The binder covered a largely helical surface of the transcriptional repressor NrdR from Shewanella sp., where hydrophobic side chains lay between charged residues and loops. It was a minibinder of 64 residues in three helices, and its second helix made most of the contacts.

Target sequence: MHCPFCSATDTKVIDSRLVAEGHQVRRRRECTECHERFTTFEGAELVMPRVIKRDGTRQPFDEEKLQAGMLRAVEKRPVSMDEIEQALSKIKSTLRATGEREVPSEMIGNLMMEQLMSLDKVAYIRFASVYRAFEDVSEFGEAIAKLQK

Starting binder sequence: QPKFDFSADDREELRTIAKQYIEEGNSRKALSLYYYYALLADPDDEEDREVARELYELIEEANQ

Folding the sequences together gives this model.
Amino acid sequence: MHCPFCSATDTKVIDSRLVAEGHQVRRRRECTECHERFTTFEGAELVMPRVIKRDGTRQPFDEEKLQAGMLRAVEKRPVSMDEIEQALSKIKSTLRATGEREVPSEMIGNLMMEQLMSLDKVAYIRFASVYRAFEDVSEFGEAIAKLQK
Amino acid sequence: QPKFDFSADDREELRTIAKQYIEEGNSRKALSLYYYYALLADPDDEEDREVARELYELIEEANQ
């Protein structure tokens, strides 16, 4: 890393520590030319992907919308705020881990259903019935037939 | 093998949700609720069968 004071190309790390609960590395560096010391912080660049809607339009990721959807699904259910926060954190972590700049909104809905299945079966059924509603009776009949096989 | 621990309160809440969808004219949501319930319900549990029968009858009446 170049020195910010004299632009020398060679700086030495003299100390490194994990900070922010292990999510960042704090380093003390010393320039080999001018001997000035400075601190750097290293962390993952956490950028949420954009959302591709069913109509093909793109929107930024809306964390508040995700949270509101989960809170509505678990309303009046025996699900703690800690469980809700962990589930939302898991969804966000999974979306970041794709490395994609854009994800389909269907992926977000499926991740929500996976978390709700683990949290509360009634909340799962409530969310899925709205999010993945059948278009007509024939689609329903085919799905029910598959369950009985 | 599905494992289902629907309580009496759970089953009553599902009935309430289905009736609300029917009253709002949302038969597609009611059908979807029934399907997702059927995915998790125990076909050998008499109370789960009763809920499934009741939901299906509500939906059929709404489609007439």

All structures and effects described here were computed, and none was measured by experiment. Residues numbered up to 64 below are the binder's, and higher numbers are the target's.

## Step 1: Glu13, Tyr21, Asn63

The first step put tyrosine in place of Glu13, tryptophan in place of Tyr21 and glutamine in place of Asn63. Glu13 had touched the target's Val122 and formed a salt bridge with Arg126, Tyr21 had hydrogen-bonded to Ser129, and Asn63 had no lasting contact.

The complex was predicted to form about as readily, so the starting design stayed. Tyr13 hydrogen-bonded to Arg126 and the Glu75 backbone, while Trp21 lay against Arg126, Ser129 and Val130. New interactions probably just offset those surrendered.

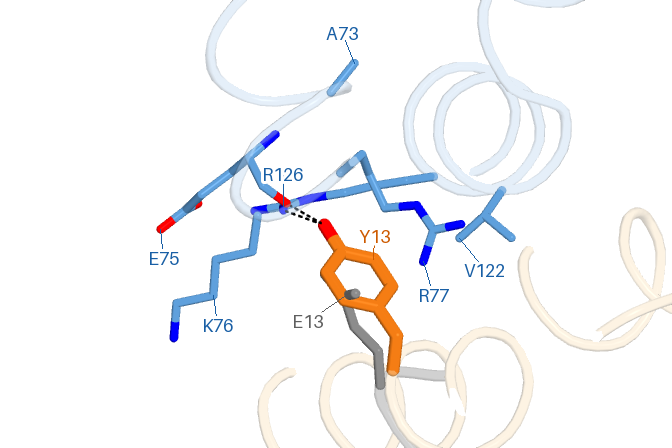
Tyrosine (orange) in place of Glu13 (gray), with target residues including Glu75, Arg77, Val122 and Arg126 in blue. Here and below, any dashes link polar atoms that lie close in one sampled model; a bond that most other predictions lack is treated as absent in the text.

## Step 2: Ala38

Methionine went in place of Ala38, which had grazed the target's Leu147. The mutation made the binder bind better in the prediction and was kept. Met38 also only grazed Leu147, so the contacts did not explain the gain.

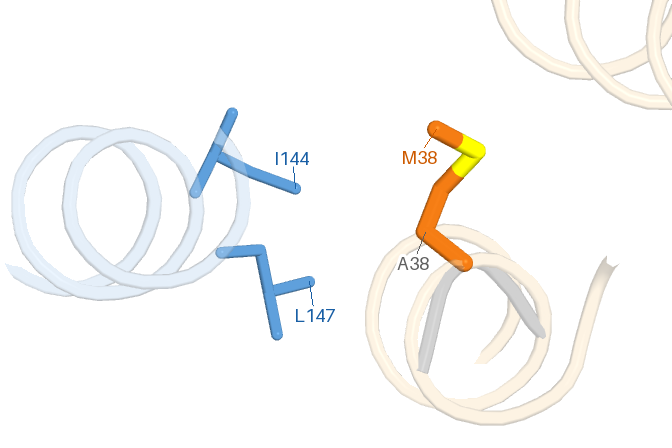
Methionine in place of Ala38, near the target's Ile144 and Leu147.

## Step 3: Glu13, Tyr35, Met38

This step put arginine in place of Glu13, glutamine in place of Tyr35 and leucine in place of Met38. Glu13 had paired with the target's Arg126, Met38 had brushed Leu147, and Tyr35 had nestled among Phe134, Phe140, Ala143, Ile144 and Leu147.

The computed effect was highly unfavorable for binding, and the variant could not be placed reliably. Glutamine may have been too polar for the hydrophobic cluster, and Arg13 may have repelled Arg126.

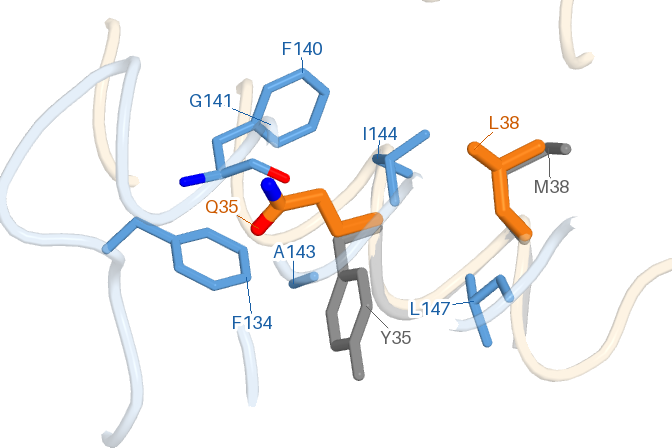
Glutamine in place of Tyr35 and leucine in place of Met38, overlaid on the earlier pose beside the target's Phe134, Phe140 and Leu147.

## Step 4: Ser32

Glycine went in place of Ser32, which had fitted against the target's Ser129, Ala133 and Phe134 and hydrogen-bonded to the Phe134 backbone.

The variant was predicted to be strongly affinity-lowering. Gly32 scarcely reached Ser129, and the binder's Tyr35 lost Phe140. This lone mutation suggested that the small serine anchored the target's loop, although glycine can also destabilize a helix.

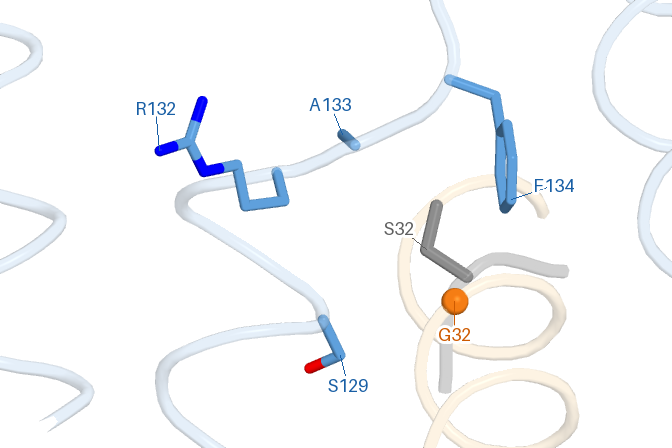
Glycine in place of Ser32, beside the target's Ser129, Ala133 and Phe134.

## Step 5: Phe6, Asp10

Glutamine went in place of both Phe6, which had touched the target's Ile125, and Asp10, which had touched Val122 and formed a salt bridge with Arg77.

Modelling suggested much poorer binding and gave no trustworthy arrangement of the complex. Neutral, polar glutamine could supply neither an aromatic ring nor a negative charge, and either loss might have mattered.

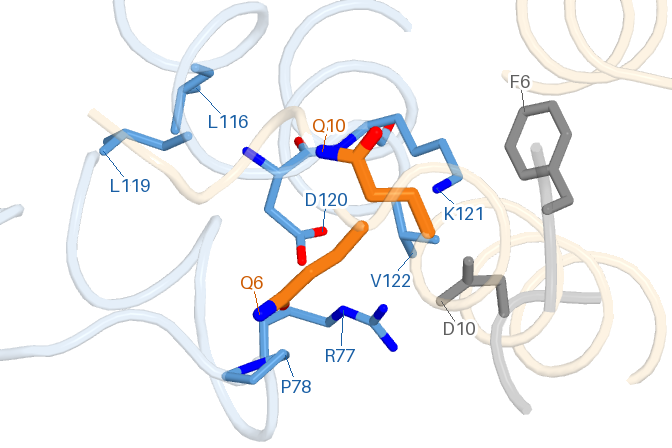
Glutamine in place of both Phe6 and Asp10, overlaid on the earlier pose near the target's Arg77, Lys121 and Val122.

## Step 6: Asp5, Tyr36, Leu39

Next came glutamate in place of Asp5, phenylalanine in place of Tyr36 and lysine in place of Leu39. Asp5 had no stable partner, Tyr36 had met the target's Ile125, Ala128, Ser129 and Arg132, and Leu39 had touched Leu147.

Predicted binding was about steady, and the mutations were not kept. Phe36 covered similar ground, trading Ser129 for Tyr124, Lys39 still touched Leu147, and Glu5 grazed Lys121. The ring at position 36 seemed to matter more than its hydroxyl.

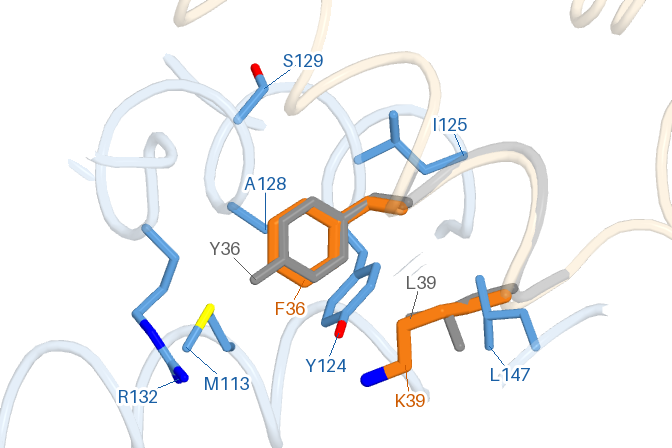
Phenylalanine in place of Tyr36 and lysine in place of Leu39, with the target's Tyr124, Ile125, Arg132 and Leu147.

## Step 7: Phe4, Lys29

Tyrosine went in place of Phe4, which had rested on the target's Lys121, and glutamate in place of Lys29, which had rested on Val130.

The complex was expected to form more readily, and both mutations were carried forward. Each new residue kept the same partner, while the binder's Tyr21 gained a hydrogen bond to the Arg126 backbone. Glutamate may have better suited this arginine-bearing surface, but neither mutation was tested alone.

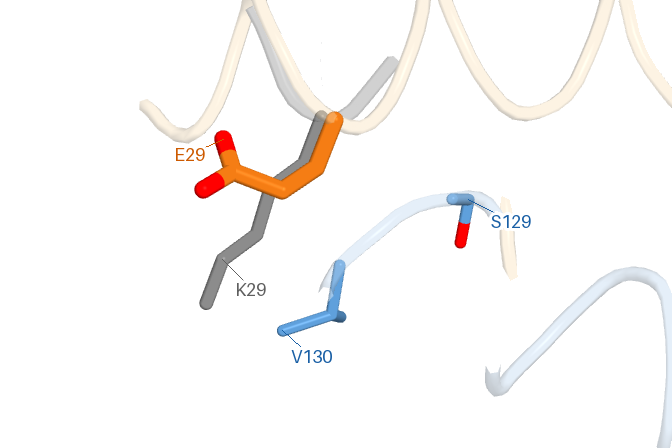
Glutamate in place of Lys29, beside the target's Ser129 and Val130.

## Step 8: Tyr4, Leu14

This step put arginine in place of Tyr4, a neighbor of the target's Lys121, and phenylalanine in place of Leu14, which had lain on Val122 and Ile125.

The pair made the modelled binder bind worse. Both positions kept their partners, but the binder's Ile17 left Arg126, and Tyr21 and Tyr36 lost hydrogen bonds to the target's backbone. The bulkier ring may have shifted the helix, or Arg4 may have repelled Lys121.

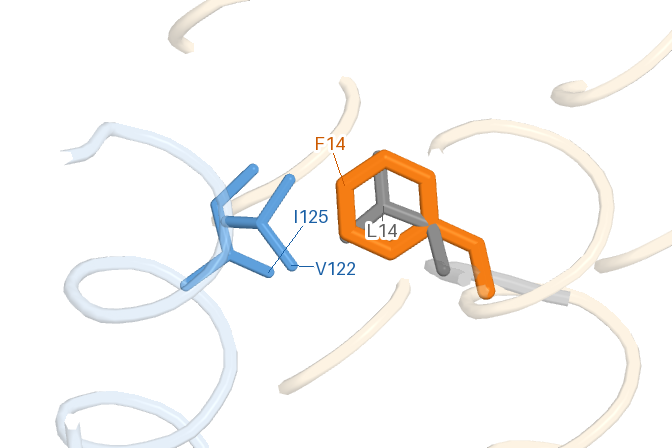
Phenylalanine in place of Leu14, with the target's Val122 and Ile125.

## Step 9: Asp9, Tyr35

Tryptophan went in place of both Asp9, which had skimmed the target's Arg77, and Tyr35, which had occupied the cluster around Phe134, Phe140 and Ile144.

The predicted effect was very unfavorable for binding, with no dependable placement of the binder. Tryptophan may have been too large for the cluster, though the mutation at position 9 could have contributed.

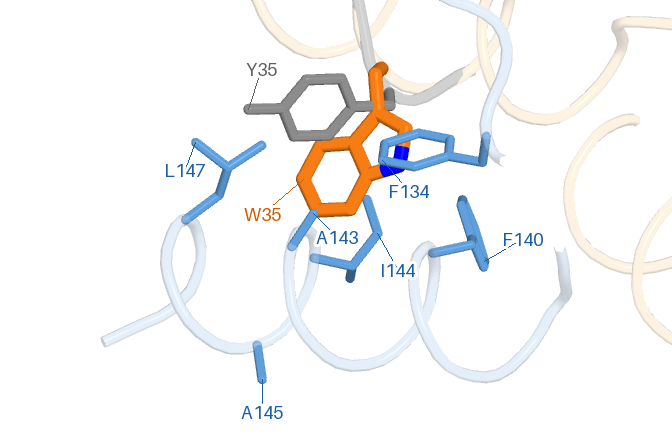
Tryptophan in place of Tyr35, overlaid on the earlier pose among the target's Phe134, Phe140, Ile144 and Leu147.

## Step 10: Leu31, Leu39, Asn63

The mutations were methionine in place of Leu31, lysine in place of Leu39 and leucine in place of Asn63. Leu31 had touched the target's Phe140 and Leu39 its Leu147, while Asn63 had no regular partner.

The variant was predicted to be affinity-enhancing and became the best design so far. Met31 reached Asp136 and Val137 as well as Phe140, Leu63 also met Val137, and Lys39 retained Leu147. Hydrogen bonds to the target's backbone shifted, with Ser32 gaining Arg132 while Tyr21 and Tyr36 lost theirs. Covering hydrophobic Val137 plausibly helped, especially as Lys39 had already appeared in a neutral variant.

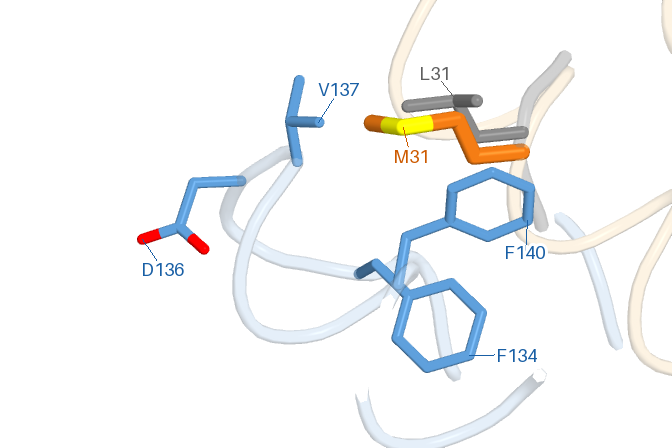
Methionine in place of Leu31, with the target's Asp136, Val137 and Phe140.

## Step 11: Leu33, Tyr35

Methionine went in place of both Leu33, which had contacted the target's Ile125 and Ser129, and Tyr35, which had contacted Phe134, Ala143, Ile144 and Leu147.

The calculation suggested poorer binding. Met33 kept only Ile125, Met35 met only Glu139 and Ala143, and the binder's Met31 lost Val137. A flexible chain probably filled the cluster less well than tyrosine's ring, though position 33 may have shared the cost.

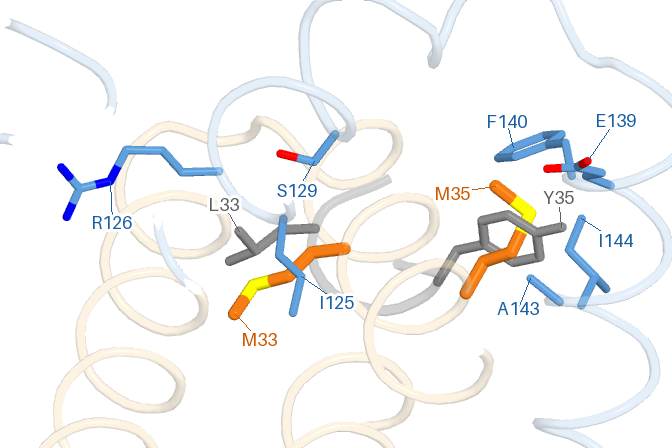
Methionine in place of both Leu33 and Tyr35, near the target's Ile125, Ser129, Glu139 and Ala143.

## Step 12: Leu33, Tyr36

This step put phenylalanine in place of Leu33 and leucine in place of Tyr36. Leu33 had lain on the target's Ile125 and Ser129, and Tyr36 on Tyr124, Ile125, Ala128 and Arg132.

Predicted binding was lower. Phe33 exchanged Ser129 for Arg126, Leu36 gained Ser129 but lost Tyr124 and Arg132, and the binder's Leu14 slipped off Ile125. Leucine probably lacked the ring's reach, while phenylalanine may have crowded position 33.

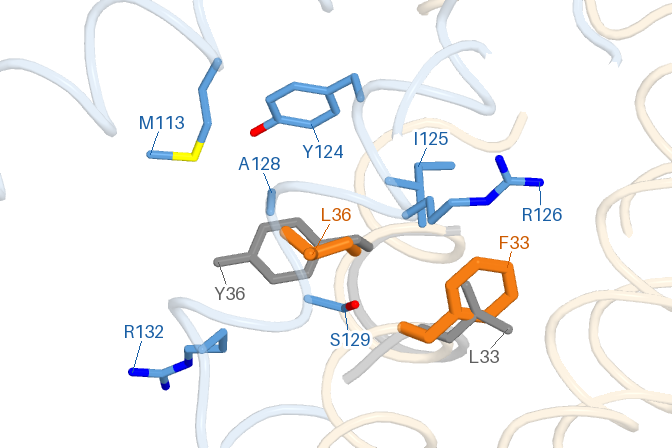
Phenylalanine in place of Leu33 and leucine in place of Tyr36, with the target's Tyr124, Ile125, Arg126 and Arg132.

## Step 13: Gln20

Glutamate went in place of Gln20, which had made no persistent target contact. The complex was predicted to form about as readily, and the mutation was not kept. Glu20 found no partner either, which probably explained why its charge mattered little.

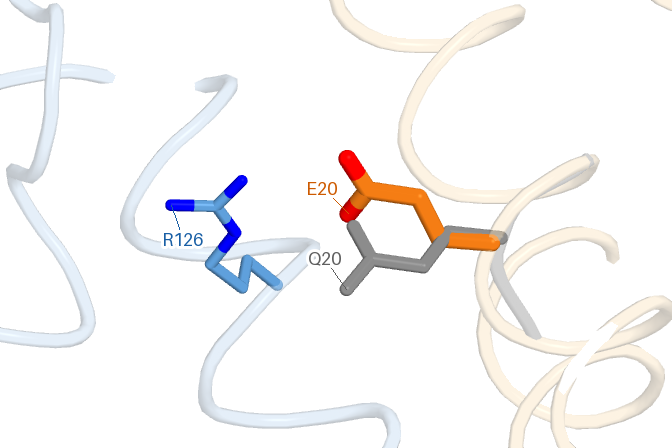
Glutamate in place of Gln20, shown with the target's Arg126.

## Step 14: Leu33, Tyr34, Leu63

Next came methionine in place of Leu33, lysine in place of Tyr34 and tyrosine in place of Leu63. Leu33 had touched the target's Ile125 and Ser129, Tyr34 its Phe140 and Ile144, and Leu63 its Val137.

These mutations made the binder bind far worse in the model. Met33 only brushed its partners, Lys34 kept just Phe140, and Tyr63 lost Val137. Although the binder's Met38 picked up Ile144, thinner hydrophobic packing at several sites probably added up.

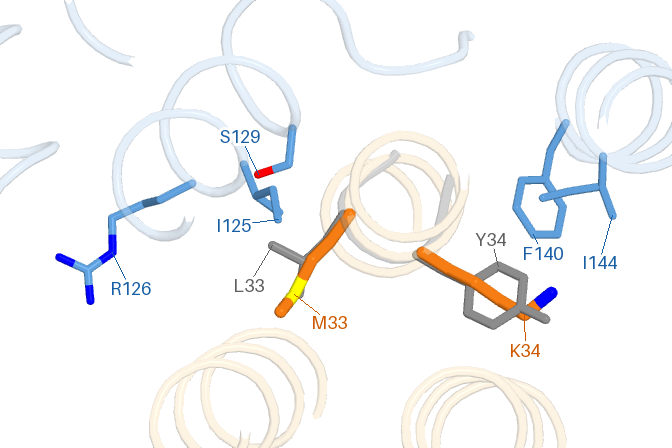
Methionine in place of Leu33 and lysine in place of Tyr34, near the target's Ile125, Ser129, Phe140 and Ile144.

## Step 15: Leu14, Lys39

Methionine went in place of Leu14, which had rested on the target's Val122 and Ile125, and glutamate in place of Lys39, which had rested on Leu147.

The computed effect was unfavorable for binding. Met14 kept its partners, but Glu39 merely grazed Tyr124 and Leu147, and the binder's Tyr37 lost Ile125. Leucine and lysine both offer more hydrocarbon than glutamate, which may have suited Leu147, though Met14 could also have been responsible.

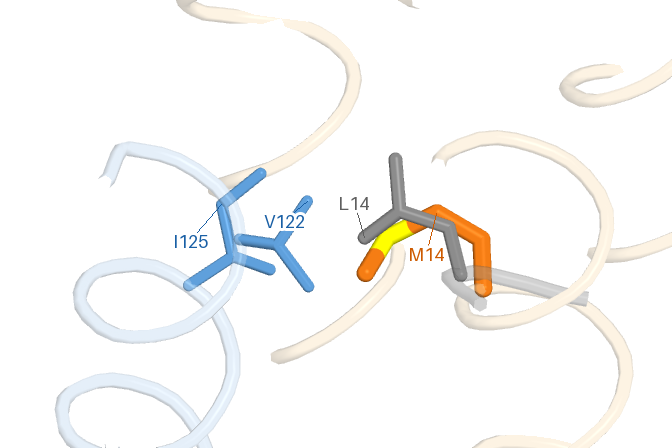
Methionine in place of Leu14, beside the target's Val122 and Ile125.

## Step 16: Glu13, Ile17, Leu33

This step put isoleucine in place of Glu13, aspartate in place of Ile17 and valine in place of Leu33. Glu13 had paired with the target's Arg126, Ile17 had leaned on that arginine, and Leu33 had touched Ile125 and Ser129.

The variant was predicted to be affinity-lowering. Asp17 took over the salt bridge, and Ile13 touched Arg77, Val122 and Arg126. Val33 made only a backbone hydrogen bond to Ser129, while the binder's Tyr21 lost Ser129 and Glu29 lost Val130. The relocated bridge apparently could not compensate for the lost packing.

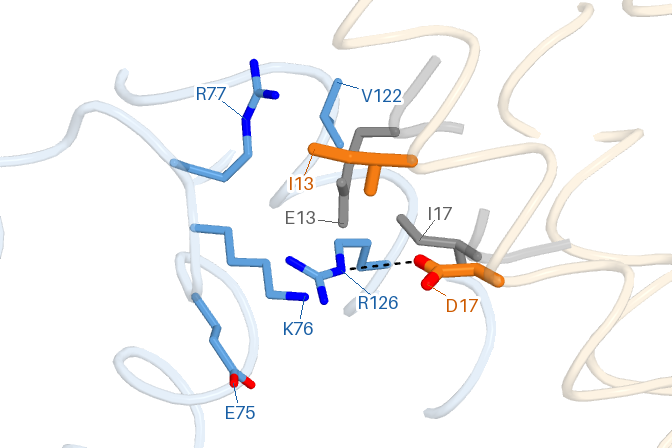
Isoleucine in place of Glu13 and aspartate in place of Ile17, with the target's Arg77, Val122 and Arg126.

## Step 17: Glu29, Met31, Leu40

The mutations were methionine in place of Glu29, leucine in place of Met31 and phenylalanine in place of Leu40. Glu29 had touched the target's Val130; Met31 its Asp136, Val137 and Phe140; and Leu40 its Met117, Lys121, Tyr124 and Ile125.

Modelling suggested far poorer binding. Met29 added Ala133 and Phe40 kept the same neighbors, but Leu31 reached only Phe140, and the binder's Tyr21 lost Ser129. Lost charge, shorter reach or extra bulk could each have contributed.

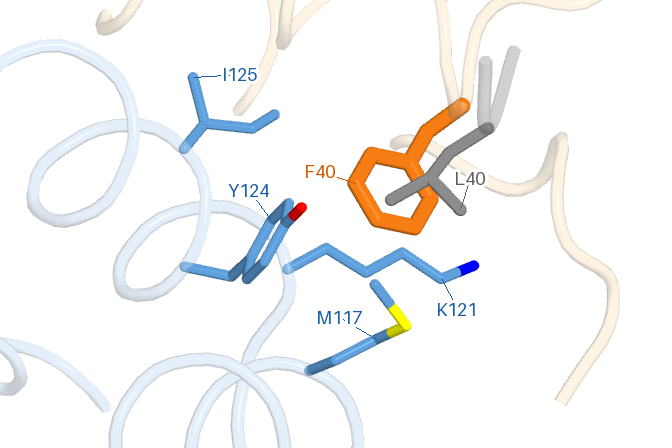
Phenylalanine in place of Leu40, among the target's Met117, Lys121, Tyr124 and Ile125.

## Step 18: Asp10, Glu29

Serine went in place of Asp10, the salt-bridge partner of the target's Arg77, and methionine in place of Glu29, which had touched Val130.

Predicted binding was much lower, and no reliable complex emerged. Removing acidic residues near a basic surface was a plausible cause. Both positions had also changed in earlier heavy losses, so neither could be singled out.

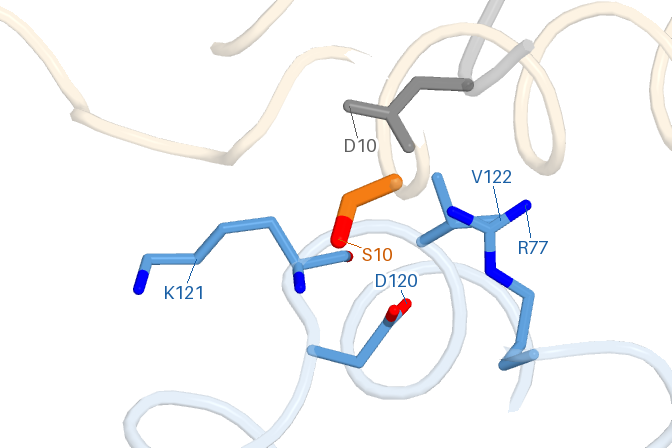
Serine in place of Asp10, overlaid on the earlier pose near the target's Arg77 and Val122.

## Step 19: Arg28

Histidine went in place of Arg28, which had lain against the target's Phe134 and held Glu135 through a salt bridge and a hydrogen bond to its backbone.

The complex was expected to form less readily. His28 touched only Phe134. Shorter and mostly uncharged, histidine probably could not engage Glu135.

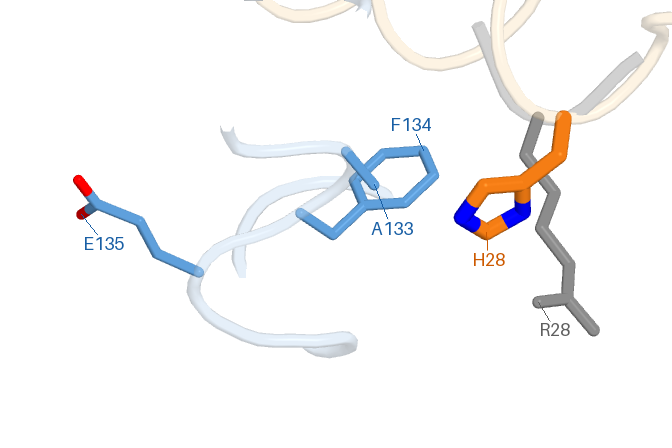
Histidine in place of Arg28, beside the target's Phe134 and Glu135.

## The design and its lessons

The best design overall came from step 10, and its confidently modelled interface ranked far above the starting one. It carried Tyr4, Glu29, Met31, Met38, Lys39 and Leu63.

Final binder sequence: QPKYDFSADDREELRTIAKQYIEEGNSREAMSLYYYYMKLADPDDEEDREVARELYELIEEALQ

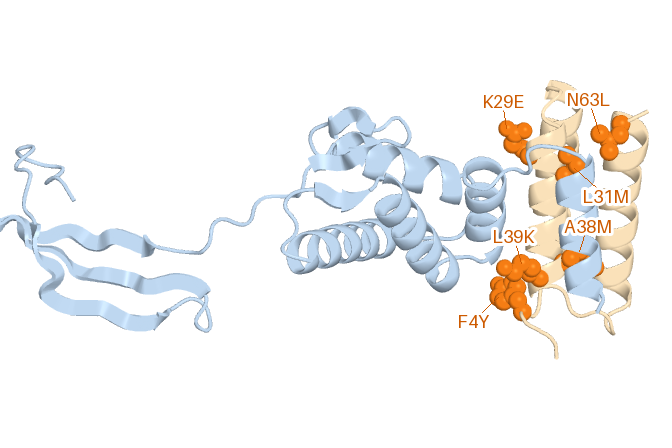
The final complex, with the target pale blue, the binder pale orange and the side chains that differ from the start as orange spheres.

The predictions favored a second helix fitted closely to the target's hydrophobic surface: tyrosine at 35 in the cluster around Phe134, tyrosine at 34 beside it, an aromatic ring at 36, and leucines at 33 and 40 joining the first helix's Leu14 around Ile125. They also favored methionine at 31 with leucine at 63 over Val137, and methionine at 38 for reasons the contacts left unclear.

Around this core, they favored serine at 32 for the target's loop backbone, arginine at 28 for Glu135, aspartate at 10 for Arg77, and glutamate at 29. Only the preferences at 28, 32 and 38 rested on single mutations, and the others were inferred from combinations. Binder positions 5 and 20 tolerated conservative changes. The changes to avoid, by these predictions, were removing those polar anchors, replacing Tyr35 or Leu33, losing the ring at 34 or 36, and adding bulk at 14 or 40.